Scientist: The target is the Derepression protein from Morganellaceae, possibly a single domain of it: MKKAHISIESFHKLSRTAKLTQFLYLDLAQNGMNELQRFYIPILFKYIHEDNASIFNELKELGLCDEWTKKKNEEQPQ

The starting binder is a nanobody, numbered sequentially along its chain: QVQLVESGGGSVQAGGSLRLSCAASGTLIKKLFMGWFRQAPGKEREGVAALFKPFGLAYYADSVKGRFTVSLDNAKNTVYLQMNSLKPEDTALYYCAAQSSPPNSKKQSTYKRYWGQGTQVTVSA

Structure prediction before any mutation:
Amino acid sequence: MKKAHISIESFHKLSRTAKLTQFLYLDLAQNGMNELQRFYIPILFKYIHEDNASIFNELKELGLCDEWTKKKNEEQPQ
Amino acid sequence: QVQLVESGGGSVQAGGSLRLSCAASGTLIKKLFMGWFRQAPGKEREGVAALFKPFGLAYYADSVKGRFTVSLDNAKNTVYLQMNSLKPEDTALYYCAAQSSPPNSKKQSTYKRYWGQGTQVTVSA
Repeated sequence: MKKAHISIESFHKLSRTAKLTQFLYLDLAQNGMNELQRFYIPILFKYIHEDNASIFNELKELGLCDEWTKKKNEEQPQ
Repeated sequence: QVQLVESGGGSVQAGGSLRLSCAASGTLIKKLFMGWFRQAPGKEREGVAALFKPFGLAYYADSVKGRFTVSLDNAKNTVYLQMNSLKPEDTALYYCAAQSSPPNSKKQSTYKRYWGQGTQVTVSA
């Protein structure tokens, strides 16, 4: 039986990303930008990017994205 | 209503350690997004470290990574900045700052920002 699973670390990163993006939506919906937001908003986007990149790489290594990723070399996912 | 009070600053020789405290009153500190900032003479205020507890994240500026640690004591409603291996370039007035996070549904009136008065850290060569 070959059932692919994401790691528990990737599951936690995905859960954290969902909370972070909801927070950013609500935060950015406020008028104006304060000094604290100028500090933390880029930091949160950096963490979201790192989490997403890590999860995406894991999914590609597991072969779970092969039909939806654009392949330039015609190789099939493993 | 929310007040942030820093303490723990002082003078120390290079290589030494200090622990700053930021005590909050008027709300639970765990409901705030917290950051530590510093301003050296003749420089703009810069972010040093932050704690995003609901997300399990902590941030450190590159200049302090590995030397500074931020932590939270919920029982004392206090955030700490542990500063080790201090250098003369760490000399600055250190502030804690916080912003209330939005509740389940947002209202503009719930978005408030708070700054402490600052605590001086002086590191001599």

Colleague: All structures and outcomes here are computed predictions, not measurements.

Scientist: The binder's Phe52, in CDR2, rests against the target's Tyr40, Ile43 and Leu44. Does Phe52Lys reduce predicted affinity?

Colleague: Yes, it reduces it. The design has no reliable placement on the target, so its contacts can't be read. A charged amine probably suits this hydrophobic helical patch poorly.

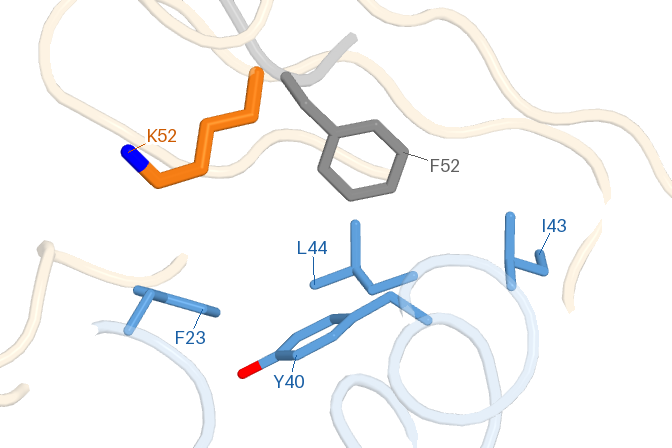
Phe52Lys beside the target's Phe23, Tyr40, Ile43 and Leu44, with the old side chain gray, the new one orange and target residues blue. The close-ups each come from a single predicted structure, whose polar contacts are dashed; only those that persist from model to model count as bonds in the text.

Scientist: Describe how Phe52Tyr + Leu57Val binds compared with the parent, still the starting nanobody. Besides Phe52's patch, this involves the target's Arg16, Leu20 and Tyr47, which Leu57 touches.

Colleague: It's predicted to bind about as well, so the parent stays. Tyr52 moves to the target's Phe23, while Val57 meets Leu44 and Tyr47. The rearranged contacts may offset those lost, but neither mutation can be judged separately here.

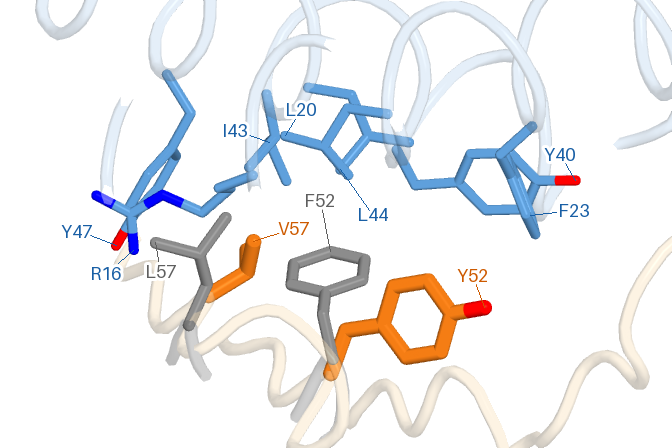
Phe52Tyr + Leu57Val with the target's Arg16, Leu20, Phe23, Leu44 and Tyr47.

Scientist: Ala97, in CDR3, touches the target's Leu36. Does Ala97Pro compromise binding?

Colleague: No, it roughly matches the parent in the predictions and isn't kept. Proline still meets Leu36, so either small nonpolar residue seems adequate.

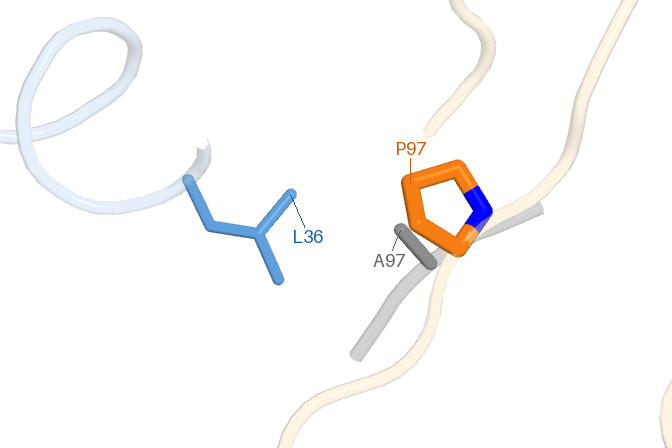
Ala97Pro beside the target's Leu36.

Scientist: Arg113, also in CDR3, lies against the target's Asn34 and Leu36. Tell me whether Arg113Gly affects binding.

Colleague: It seems to: predicted binding improves, and this becomes the parent. Glycine only grazes those residues, and the binder's Gln99 loses its hydrogen bond to the target's Tyr40. The contacts don't explain the gain, though removing a bulky charge beside hydrophobic Leu36 might help.

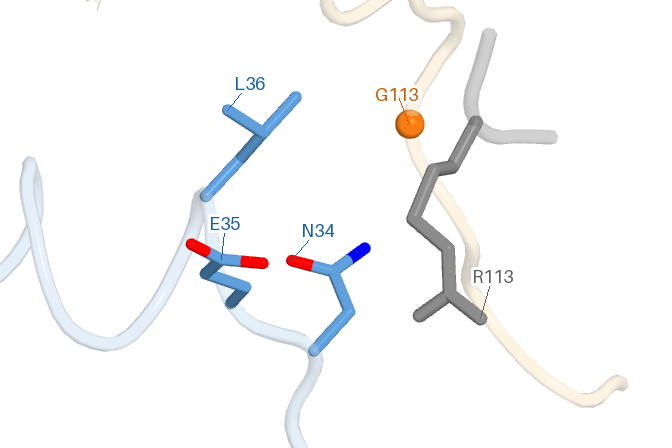
Arg113Gly near the target's Asn34, Glu35 and Leu36.

Scientist: In this parent, CDR3's Gln99 hydrogen-bonds to the target's Asn34 and leans on Tyr40. How would Gln99Thr change engagement?

Colleague: It weakens modelled engagement and is dropped. Threonine just brushes the target's Leu36, and the binder's Pro102 loses contact with the target's Leu26 and Asp27. Threonine is polar too, but probably too short to reach glutamine's partners.

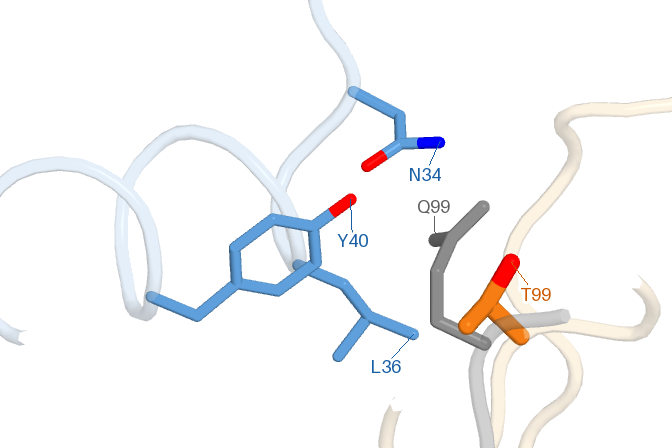
Gln99Thr with the target's Asn34, Leu36 and Tyr40.

Scientist: Leu32, in CDR1, contacts the target's Phe23 and Tyr40. How does Leu32Val stack up against the parent?

Colleague: Ahead of it in predicted binding, so Val32 joins Gly113 in the parent. Valine keeps Phe23 but gives up Tyr40. A more compact side chain may fit better beside these rings, although the contacts alone don't show why.

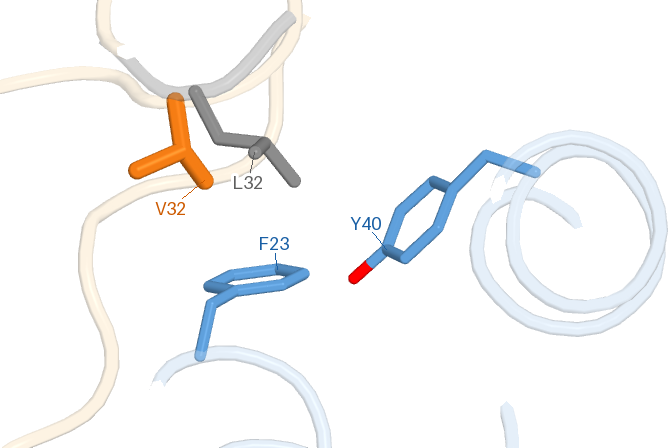
Leu32Val with the target's Phe23 and Tyr40.

Scientist: CDR1's Phe33 sits against the target's Leu36, Phe39 and Tyr40, and CDR2's Tyr59 against Phe39 and Ile43. Does Phe33Tyr + Tyr59Arg reduce affinity?

Colleague: Yes, predicted affinity falls sharply, and both are discarded. Tyr33 retains only Tyr40. Arg59 keeps the tyrosine's partners and hydrogen-bonds to Phe39's backbone, but the binder's Phe55 and Leu57 lose contacts. Added polarity may disturb this nonpolar surface; either mutation could be responsible.

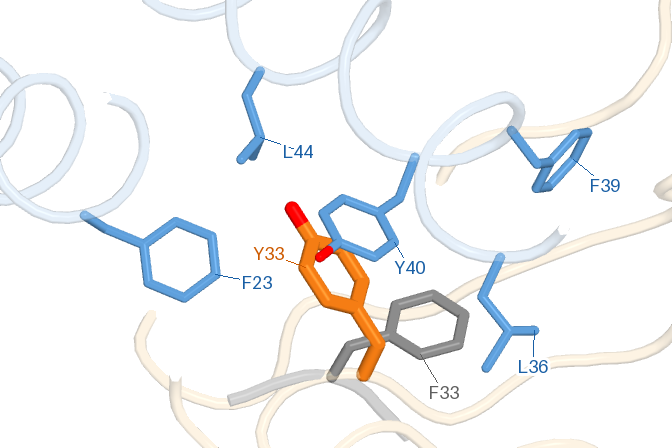
Phe33Tyr with the target's Phe23, Leu36, Phe39, Tyr40 and Leu44.

Scientist: CDR2's Phe55 covers the target's Arg16, Lys19, Leu20 and Phe23, while Gln99 still reaches Asn34 and Tyr40. Describe how Phe55Trp + Gln99Glu binds.

Colleague: Much more weakly than the parent, the predictions say, so neither is kept. Tryptophan touches the same residues as phenylalanine. Glu99 hydrogen-bonds to Tyr40 but brings a negative charge close to the target's Asp27. Repulsion is a plausible cause, though the larger ring could contribute.

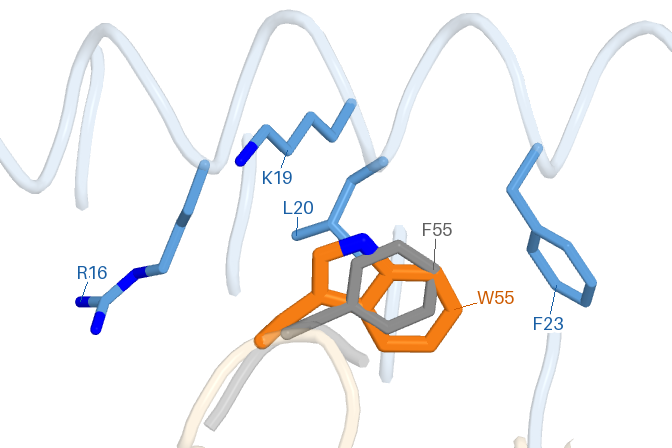
Phe55Trp with the target's Arg16, Lys19, Leu20 and Phe23.

Scientist: Phe52 still meets the target's Tyr40, Ile43 and Leu44. Does Phe52Tyr alone compromise binding?

Colleague: Yes, severely in the predictions, so Phe52 stays. Tyrosine holds Tyr40 and Leu44 but loses Ile43. Its hydroxyl may be awkward in this hydrophobic site. When tyrosine was tolerated earlier, alongside Val57 in a different parent, it had shifted toward Phe23, so its cost seems to depend on context.

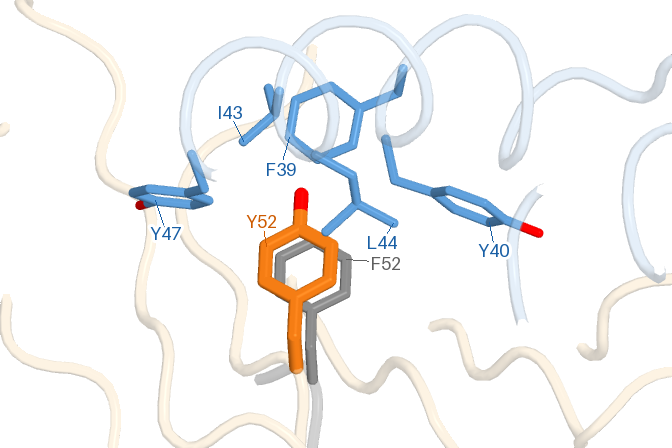
Phe52Tyr with the target's Phe39, Tyr40, Ile43, Leu44 and Tyr47.

Scientist: CDR3's Tyr111 hydrogen-bonds to the target's Asp27 and touches Gln30. With Phe52 on its usual patch, tell me whether Phe52Ile + Tyr111Ile affects binding.

Colleague: It seems to: modelled binding weakens, and the parent stands. Ile52 reaches only Leu44. Ile111 contacts the target's Gln30 and Gln37 and makes a backbone hydrogen bond to Asn34, but has no hydroxyl for Asp27. Either lost ring could account for the decline.

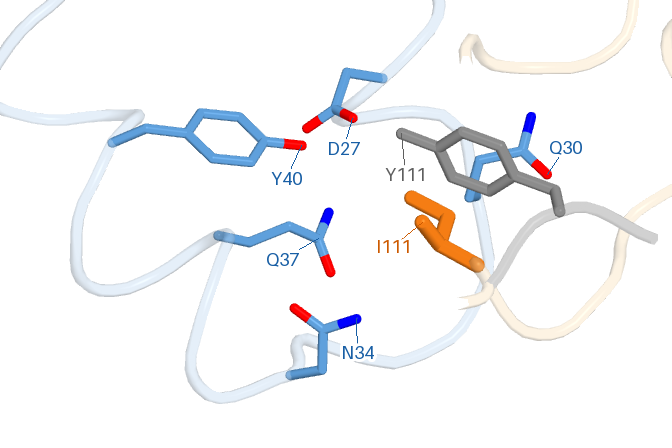
Tyr111Ile with the target's Asp27, Gln30, Asn34, Gln37 and Tyr40.

Scientist: Phe33 and Ala97 both touch the target's Leu36, with Phe33 also on Phe39 and Tyr40. How would Phe33Met + Ala97Tyr change engagement?

Colleague: It greatly weakens predicted engagement, and neither is carried forward. No dependable bound arrangement emerges. Methionine may replace the flat ring poorly, or tyrosine may crowd a space suited to something small.

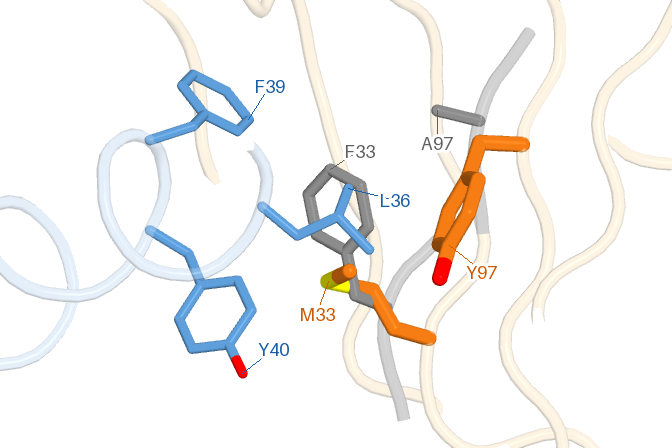
Phe33Met + Ala97Tyr near the target's Leu36, Phe39 and Tyr40.

Scientist: Val32 touches the target's Phe23, whereas CDR2's Lys53 has no consistent target contact. How does Val32Pro + Lys53Pro stack up?

Colleague: Ahead in predicted binding, so both prolines enter the parent. Pro32 keeps Phe23, and Pro53 makes no lasting contact either. The binder's Gln99 regains its hydrogen bond to Tyr40, and Tyr111 settles against Asp27. Proline restricts the backbone and may hold the loops in a useful shape, but this design can't divide the credit.

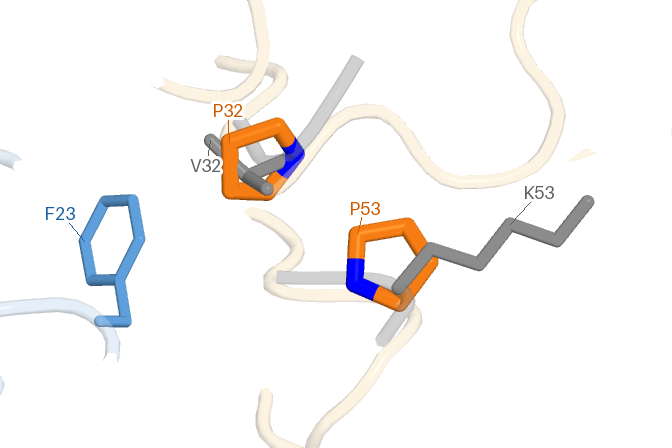
Val32Pro + Lys53Pro with the target's Phe23.

Scientist: CDR2's Ala58 hydrogen-bonds through its backbone to the target's Tyr47, and Phe52 still spans Tyr40, Ile43 and Leu44. Does Phe52Leu + Ala58Ile reduce affinity?

Colleague: Yes, computed affinity drops, so the pair is set aside. Ile58 preserves the backbone bond, while Leu52 retains only Leu44, as isoleucine did there. Hydrophobicity alone may not replace the reach of the ring.

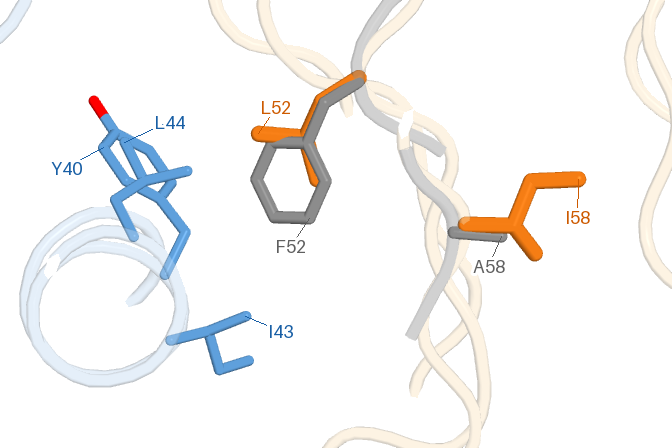
Phe52Leu + Ala58Ile with the target's Tyr40, Ile43 and Leu44.

Scientist: Gln99 now both hydrogen-bonds to and rests on the target's Tyr40. Describe how Gln99Thr binds compared with this parent.

Colleague: It's predicted to bind more weakly, so glutamine stays. Threonine makes only glancing contact with the target's Leu36 and Tyr40, and the hydrogen bond disappears. A similar loss in different parents supports the idea that length matters here.

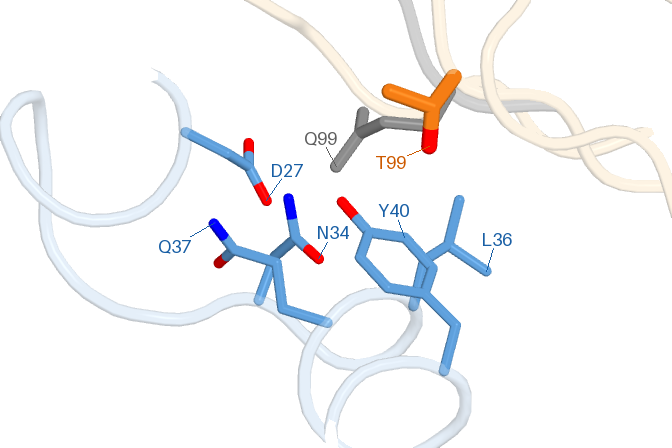
Gln99Thr with the target's Asp27, Asn34, Leu36, Gln37 and Tyr40.

Scientist: Ala58's contact is that backbone bond to the target's Tyr47. Does Ala58Ile alone compromise binding?

Colleague: No, predicted binding is about the same, and the parent is retained. The bond persists, as it doesn't require a particular side chain. That points to Phe52Leu as the likely cause of the paired design's decline.

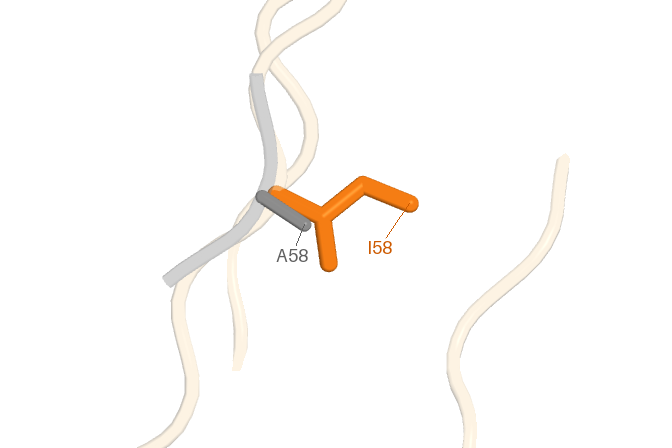
Ala58Ile, with no target residue near enough to be drawn.

Scientist: Pro32 contacts the target's Phe23, and Gln99 holds Tyr40. Tell me whether Pro32Val + Gln99Thr affects binding.

Colleague: It seems to: predicted binding weakens greatly, and both are rejected. Val32 has no stable contact, and Thr99 lies against the target's Leu36. The binder's Phe33 shifts from Leu36 and Phe39 toward Phe23 and Leu44. The loss exceeds that of Gln99Thr alone, suggesting Pro32 helps position CDR1, at least in this background.

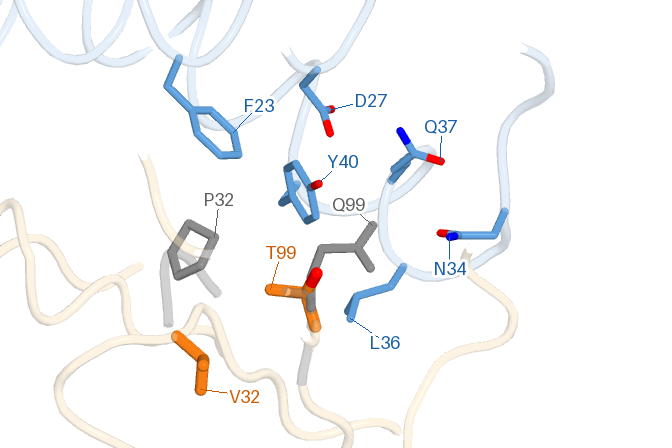
Pro32Val + Gln99Thr with the target's Phe23, Asp27, Asn34, Leu36 and Tyr40.

Scientist: Phe55 still lies across the target's Arg16, Lys19, Leu20 and Phe23. How would Phe55Leu change engagement?

Colleague: It weakens modelled engagement, so Phe55 remains. Leucine keeps the other partners but misses Phe23, and the binder's Leu57 loses the target's Leu20. Ring-to-ring contact with Phe23 probably helps.

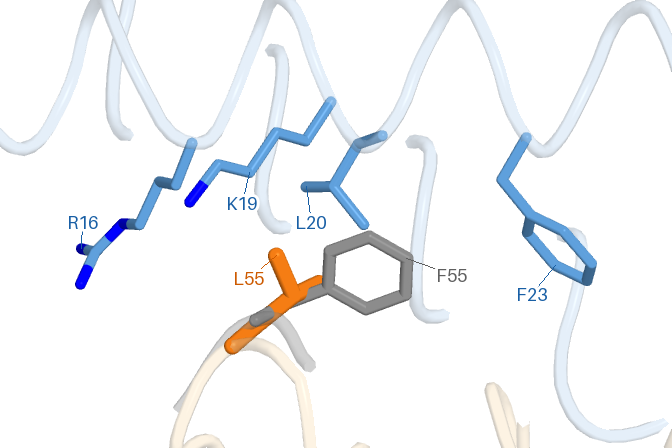
Phe55Leu with the target's Arg16, Lys19, Leu20 and Phe23.

Scientist: Which design is best overall?

Colleague: The one carrying Leu32Pro + Lys53Pro + Arg113Gly. It's predicted to bind far better than the start, with moderate confidence in the interface: QVQLVESGGGSVQAGGSLRLSCAASGTLIKKPFMGWFRQAPGKEREGVAALFPPFGLAYYADSVKGRFTVSLDNAKNTVYLQMNSLKPEDTALYYCAAQSSPPNSKKQSTYKGYWGQGTQVTVSA

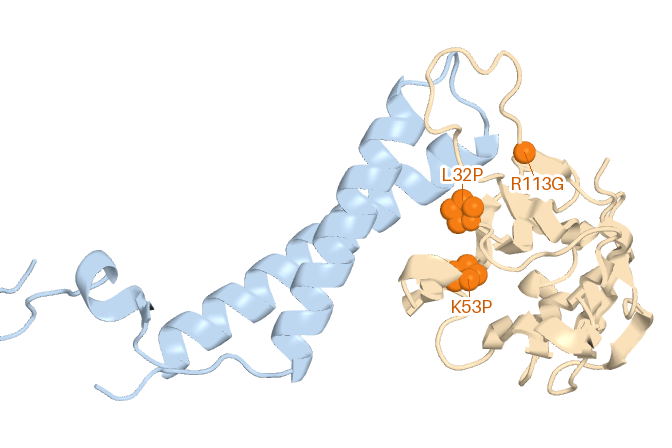
The final complex, with the target pale blue, the binder pale orange and side chains that differ from the start as orange spheres.

Scientist: What does this target want from a binder?

Colleague: The predictions favor aromatic coverage of its hydrophobic helical surface. That means binder Phe52 against Tyr40, Ile43 and Leu44, and Phe55 against Leu20 and Phe23. Phe33 against Leu36, Phe39 and Tyr40 also looks worth keeping, as do Tyr59 on Phe39 and Ile43 and Tyr111 bonded to Asp27, though these changed only in pairs.

At binder position 99, they favor glutamine, long, neutral and able to bond to the target's Tyr40. They also prefer glycine at 113 and the prolines at 32 and 53, while 97 accepts alanine or proline and 58 alanine or isoleucine. The binder's framework adds Phe37 and Trp115 around the target's Leu36 and a salt bridge from Arg45 to Glu35, all untested by mutation.

They argue against lysine, aliphatic residues or a lone tyrosine swap at binder position 52, leucine at 55 and threonine at 99. More tentatively, they discourage bulk at 97 and negative charge near the target's Asp27.